# Recognition of a DeoR-type protein by a minibinder

A phenylalanine sits on a strand of the target, an HTH deoR-type domain-containing protein from Enterococcaceae, where both a helix and a strand of a 69-residue minibinder met it. All structures and binding outcomes described here were computed, not measured.

Target sequence: MKAKRIDLIKEYILENEHVSLKELEDTFNVSMNTIRRDIAQLLEDPRFEKVYGGISVKKNQLISFENRNTENQEVKQAIAETAAQFIQNGDLIYIDSGTTTKYILDYLDKDIQITIITNSLDVILRAEKFKNISVFVFGNIFKKTTRSFVGLPSEQVVNRYNITKSFMAATAVSIENGLMNSDIMEYELKKHIVEKAEINYLLVHADKFDKSTLLTYAPLSAIDTIITDKQFDDSYTSYFENNNIDVLTVD

Starting binder: MKIIIADFKEQAYKFLKEEDKEEFLKAVENGEDPEEFYIKLFERLYELGIEYEIMLKGNKLYIIFYLKN

In silico complex, binder last:
Amino acid sequence: MKAKRIDLIKEYILENEHVSLKELEDTFNVSMNTIRRDIAQLLEDPRFEKVYGGISVKKNQLISFENRNTENQEVKQAIAETAAQFIQNGDLIYIDSGTTTKYILDYLDKDIQITIITNSLDVILRAEKFKNISVFVFGNIFKKTTRSFVGLPSEQVVNRYNITKSFMAATAVSIENGLMNSDIMEYELKKHIVEKAEINYLLVHADKFDKSTLLTYAPLSAIDTIITDKQFDDSYTSYFENNNIDVLTVD
Amino acid sequence: MKIIIADFKEQAYKFLKEEDKEEFLKAVENGEDPEEFYIKLFERLYELGIEYEIMLKGNKLYIIFYLKN
């Protein structure tokens, strides 16, 4: 699904809190008249208010966003702790890049003997603390914004390894569109990992469900176990039953 | 094809620009996390068109270079 300009502007303002009209003009490369029209439409959204020379997120929305970020961190850690229970000595596992998956290493026995394949800088740095973990990293183009490596022919690299378990992240998840991300170079790696691994685990928190982004890297039916904090309605639970997907809900 | 396995921190020092080398050495000597300089290394290797992989074994980080004939 392609994002409309107005939706991209909303996300930009939510991320930056206070934004001038000039900043929006430069960032989105459109005329000031176009920005003024977009702002008029955007101000119909109660999360935003006009300020001198720009637009801002209302104070009560900033407090709610900050509280959700704090709560999400505890949930991410609980998800990762649950995922760590599936990792055993001798495993060859893929750990995806993401703000949840990196915490898996925090819950592993310090003497565990495993091999990790990853594209995440954060996983590499956490694994340095372990004497018996080997890490192999996919990709030779480092992306600062995601702190991940991309850019190698993923199929050739993935085929070297007999991956038994994957621990996957997603930017968005839905029944209709499966597991999604927004980067074409990350897409190929994730696709090949899910196709290759014997068991695929999905680690996502509730706010990723029923969202859309640019690319689907796998159908939701490719996942064996979902670890999440989401409470699911009948449409999802029926889907999980029909596709033999186990769901582990954390608090 | 020739494969070279090298110490990651030594290669980071080798490939960093001169203005960054002194600060990198200070970070390593003081036990500080030199992460920023590793990111600069990744950018340098991309600029130079050098293929590499990263490997961790025995608490130690390695960089692997693939040299073509």

That residue, target Phe149, lay against binder Phe42, Tyr52 and Ile54. The binder's second strand paired with the target backbone at Val135 and Val137, while its third helix covered target Leu121 and Phe142. All mutations below were in the binder.

## 1. Positions 39 and 56

The first candidate had glutamate in place of Ile39, which touched target Leu121, Phe142 and Lys144, and phenylalanine in place of Leu56, which touched target Ala127, Glu128 and Val135. Predicted binding was weaker, with no reliable placement on the target. Charge on an oily patch or crowding beside the strand could have been responsible.

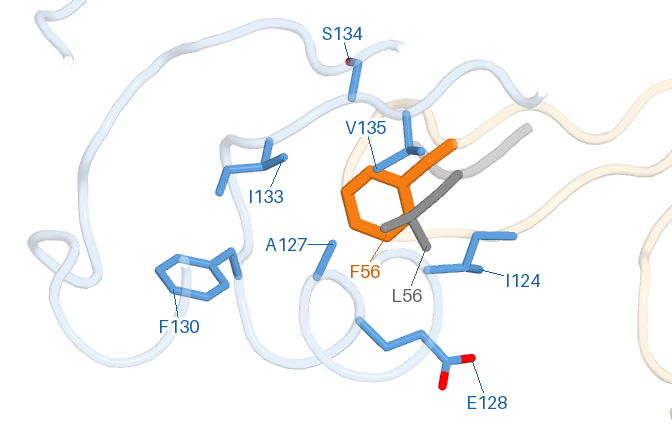
Phenylalanine (orange) in place of Leu56 (gray), overlaid on the earlier pose near target Ala127, Glu128 and Val135 (blue). Only one of the repeated predictions is pictured each time, with dashes for its possible hydrogen bonds; a bond that most other predictions lack is treated as absent in the text.

## 2. Positions 50 and 53

Histidine in place of Ile50, a loop residue without lasting target contact, accompanied leucine in place of Glu53, which grazed target Val137. This candidate was less likely to bind than the start, by the model. Its position was uncertain, and the sparse original contacts offered no explanation.

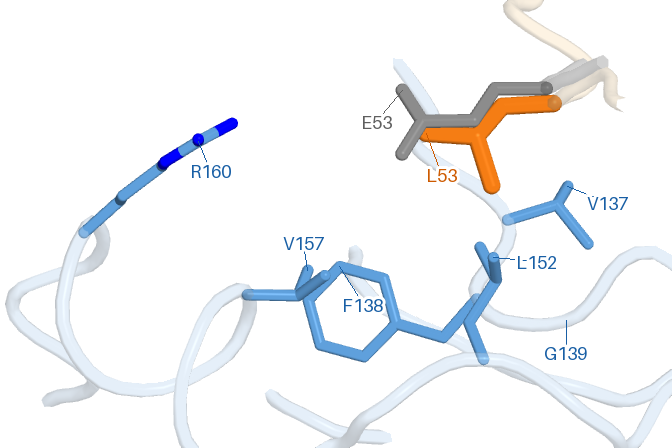
Leucine in place of Glu53, near target Val137, Gly139 and Arg160.

## 3. Positions 43 and 61

Glycine stood in place of Glu43, the salt-bridge partner of target Lys144, and phenylalanine in place of Leu61, which brushed target Ile124 and Glu128. The predicted loss was large, and no dependable complex emerged. Glycine removed the charge and may have loosened the helix, though the bulkier ring could also have contributed.

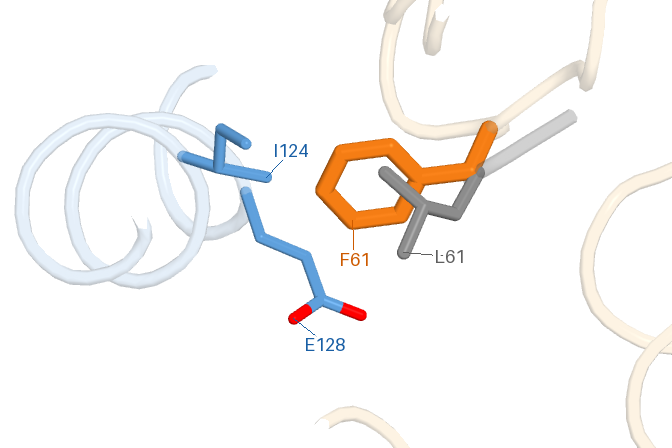
Phenylalanine in place of Leu61, near target Ile124 and Glu128.

## 4. Positions 42 and 66

Histidine in place of Phe42, which rested against target Leu121, Phe142 and Phe149, came with leucine in place of Tyr66, which had no regular target partner. The pair was expected to reduce affinity greatly. Docking was unresolved, but a polar ring plausibly suited this hydrophobic cluster poorly.

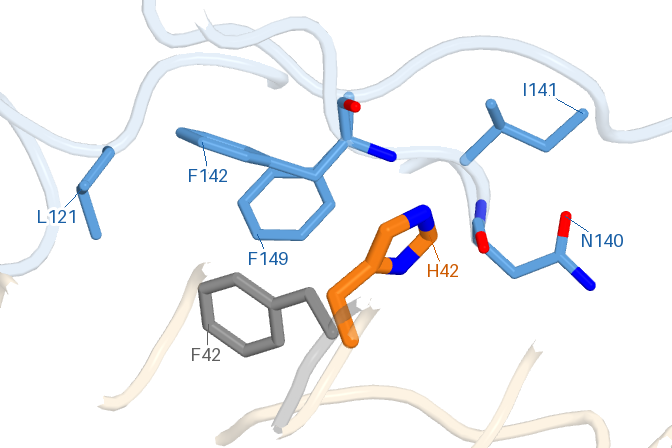
Histidine in place of Phe42, overlaid on the earlier pose near target Leu121, Phe142 and Phe149.

## 5. Positions 53 and 57

The second strand received asparagine in place of Glu53 and isoleucine in place of Lys57, residues that skimmed target Val137 and Ser134, respectively. Predicted binding was much stronger, making this the best design so far. Asn53 hydrogen-bonded to the backbone of target Val137, while Ile57 still only skimmed Ser134. The new bond and isoleucine's preference for strands may both have helped.

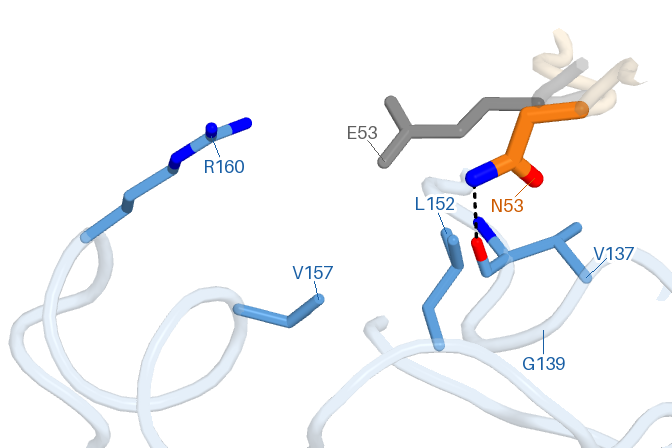
Asparagine in place of Glu53, near target Val137 and Gly139.

## 6. Positions 42 and 59

This candidate put glutamine in place of Phe42, at the target's hydrophobic cluster, and tyrosine in place of Asn59, a loop residue lying against target Lys131. By the model, it was far less likely to bind than candidate 5. No clear binding mode appeared, perhaps because the aromatic packing was gone or the loop could not accommodate tyrosine.

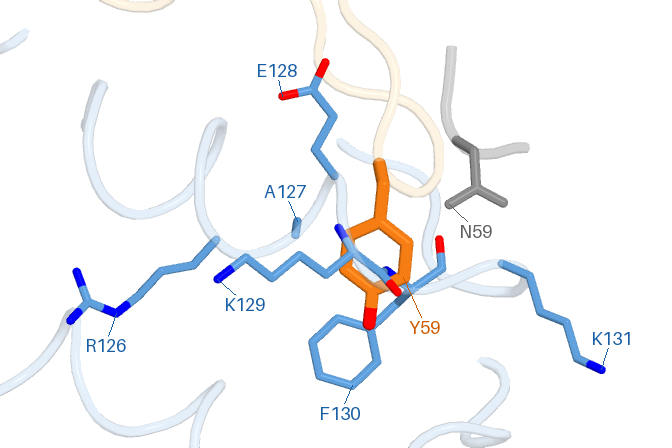
Tyrosine in place of Asn59, overlaid on the earlier pose near target Glu128, Phe130 and Lys131.

## 7. Positions 34 and 59

Leucine in place of Pro34, a helix residue with no persistent target contact, joined glycine in place of Asn59, the neighbor of target Lys131. The result was a predicted gain, and both mutations were carried forward. Leu34 found no steady partner, and Gly59 only brushed target Glu128 and Phe130. These contacts did not explain the gain, which may have reflected a more comfortable backbone.

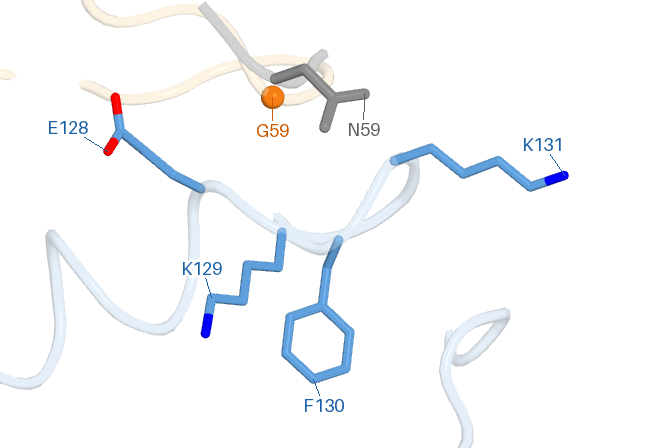
Glycine in place of Asn59, near target Glu128, Phe130 and Lys131.

## 8. Positions 54 and 55

Methionine went in place of Ile54, which contacted target Val137 and Phe149, and tryptophan in place of Met55, which lay on target Phe136. Predicted binding was essentially unchanged, so candidate 7 remained the best design so far. Those contacts persisted, as did the backbone bond to Val137, and binder Met54, Leu56 and Leu61 now reached target Ile124. The extra packing apparently brought no net benefit.

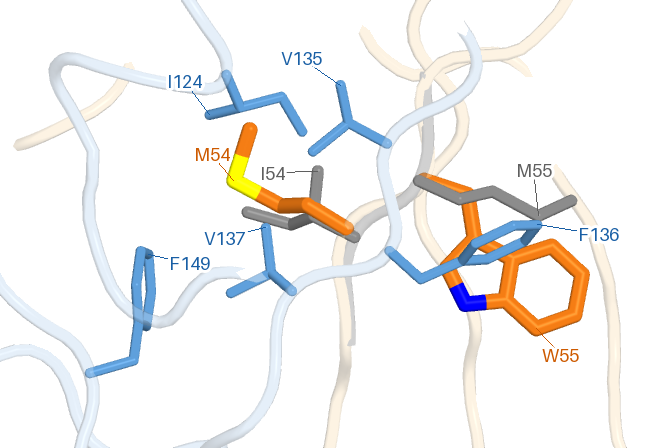
Methionine in place of Ile54 and tryptophan in place of Met55 near target Phe136, Val137 and Phe149, with the old binder overlaid on the new pose.

## 9. Positions 56 and 61

Proline was introduced in place of Leu56, whose backbone bonded to target Val135, and in place of Leu61, which leaned on target Glu128. A large predicted loss followed, without a credible bound arrangement. Proline lacks the backbone hydrogen used in sheet pairing and probably disturbed one or both strands.

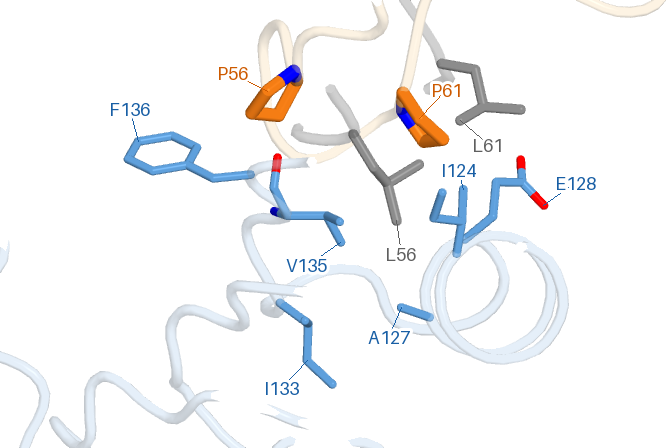
Prolines in place of Leu56 and Leu61, near target Ala127, Glu128 and Val135.

## 10. Positions 56 and 57

Tryptophan in place of Leu56, nestled among target Ala127, Glu128 and Val135, was combined with threonine in place of Ile57, which grazed target Ser134. Predicted binding was much weaker. Trp56 kept leucine's contacts and Thr57 hydrogen-bonded to Ser134, but binder Leu61 lost its packing against target Glu128. The contacts explained little, though the large ring may have crowded its neighbors.

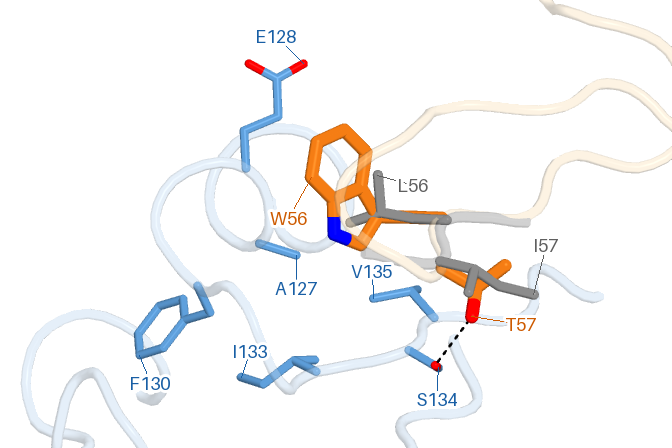
Tryptophan in place of Leu56 and threonine in place of Ile57 near target Glu128, Ser134 and Val135, with the old binder overlaid on the new pose.

## 11. Positions 42 and 56

Next came isoleucine in place of Phe42, which met target Leu121, Phe142 and Phe149, and tyrosine in place of Leu56, which met target Ala127, Glu128 and Val135. The model made binding far less likely and gave no trustworthy placement. Hydrophobicity alone may not have replaced phenylalanine's shape, or position 56 may have lacked room for a ring.

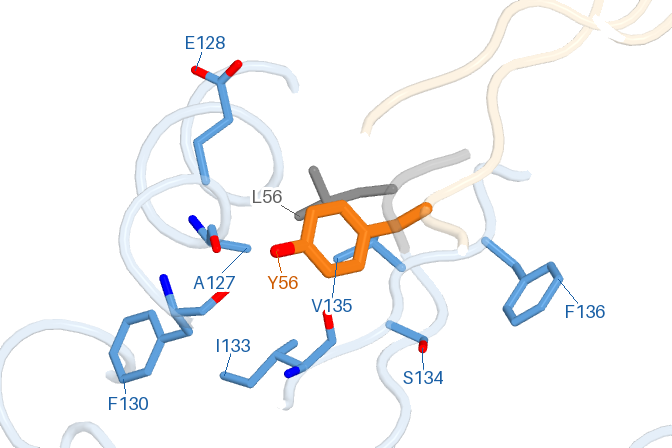
Tyrosine in place of Leu56, overlaid on the earlier pose near target Ala127, Glu128 and Val135.

## 12. Positions 35 and 58

Serine stood in place of Glu35, which touched target Leu125 and formed a salt bridge with Arg147. Lysine stood in place of Gly58, which lightly contacted target Phe130, Lys131 and Ile133. The pair was expected to enhance affinity, and this became the best design so far.

Ser35 only grazed its former partners, but Lys58 made backbone hydrogen bonds with target Ile133 and Ser134, and Gly59 also bonded to the Ile133 backbone. Binder Ile57 settled on target Phe136, and binder Lys9 formed a salt bridge with target Glu128. Binder Tyr46 left target Ile141, and binder Ile54 lost its backbone bond to target Val137. The new pairing at the loop plausibly outweighed these losses.

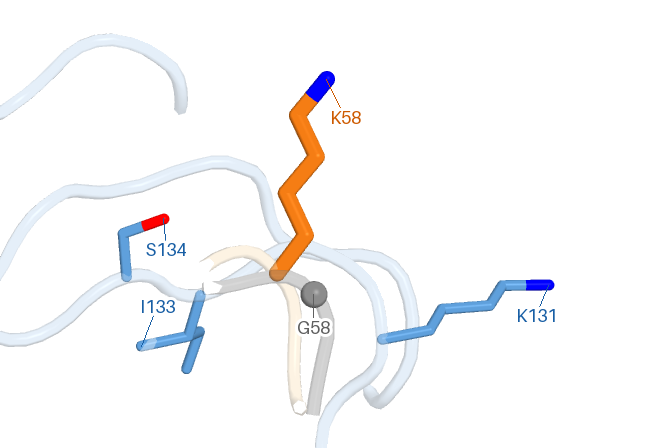
Lysine in place of Gly58, near target Lys131, Ile133 and Ser134.

## 13. Positions 54 and 59

Tyrosine went in place of Ile54, which touched target Ile124, Val137 and Phe149, and in place of Gly59, bonded to target Ile133. Against candidate 12, the predicted loss was large. The complex was poorly defined, and either ring might have been too bulky for its position.

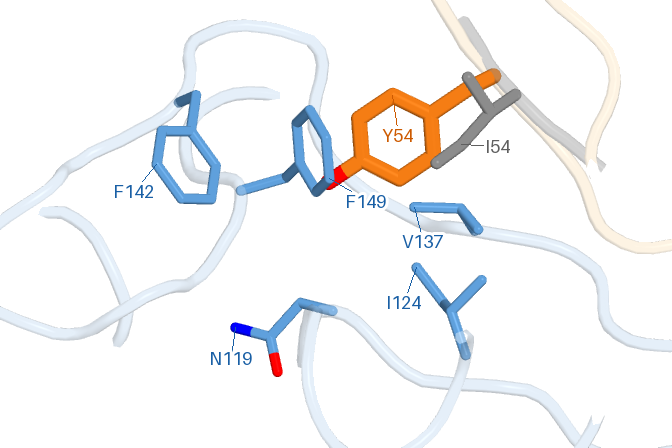
Tyrosine in place of Ile54, overlaid on the earlier pose near target Ile124, Val137 and Phe149.

## 14. Positions 36 and 39

The third helix received glutamine in place of Glu36, which skimmed target Arg147, and leucine in place of Ile39, which spanned target Leu121, Phe142 and Lys144. These mutations were expected to reduce affinity sharply. Gln36 had no lasting contact and Leu39 retained only Phe142, although binder Asn53 gained contacts with target Val137 and Gly139. Isoleucine's branching probably fitted this patch better.

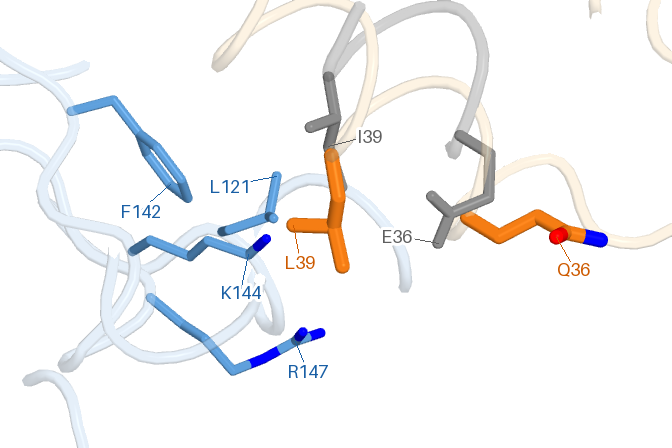
Leucine in place of Ile39 and glutamine in place of Glu36, near target Leu121, Phe142, Lys144 and Arg147.

## 15. Positions 57 and 58

Threonine was set in place of Ile57, which rested on target Phe136, and in place of Lys58, bonded to target Ile133 and Ser134. Predicted binding was far weaker. Thr57 merely brushed target Ser134 and Thr58 target Lys131. Binder Gly59 lost its bond to Ile133, though binder Tyr46 regained target Ile141. The unravelled loop pairing was a likely cause.

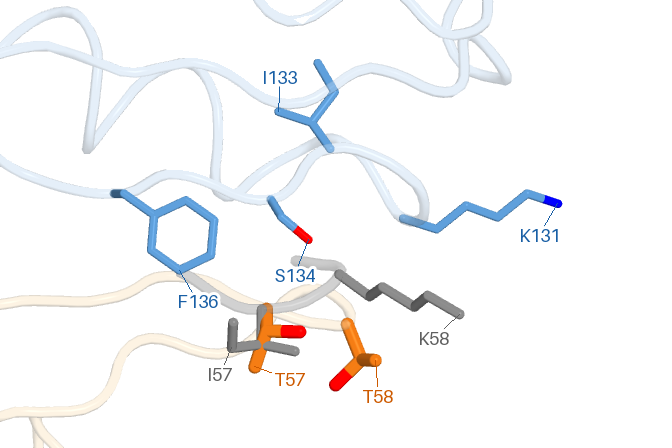
Threonines in place of Ile57 and Lys58, near target Lys131, Ile133, Ser134 and Phe136.

## What the target wants

Candidate 12 was the best overall, with much stronger predicted binding than the start and a confidently modelled interface. It carried Leu34, Ser35, Asn53, Ile57, Lys58 and Gly59.

Final binder: MKIIIADFKEQAYKFLKEEDKEEFLKAVENGEDLSEFYIKLFERLYELGIEYNIMLIKGKLYIIFYLKN

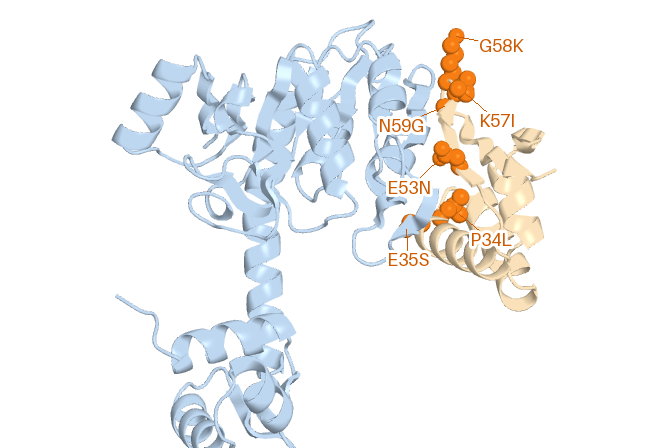
The final complex, with the target pale blue, the binder pale orange and side chains that differ from the start as orange spheres.

Because mutations came in pairs, preferences at single positions remain inferences. On the binder's helix, the predictions favored phenylalanine at 42 and isoleucine at 39 over the target's hydrophobic cluster, with glutamate at 43 facing target Lys144. Along the strand, they favored hydrogen-bonding asparagine at 53, isoleucine or methionine at 54, leucine at 56 and isoleucine at 57. In the loop, they favored Lys58 and Gly59 pairing through their backbones with target Ile133, while binder Lys9 and Leu61 engaged target Glu128.

The predictions disfavored candidates with polar or reshaped side chains at 39 and 42, aromatic rings at 54, 56, 59 or 61, threonine at 57 or 58, glycine at 43, or proline in the strands.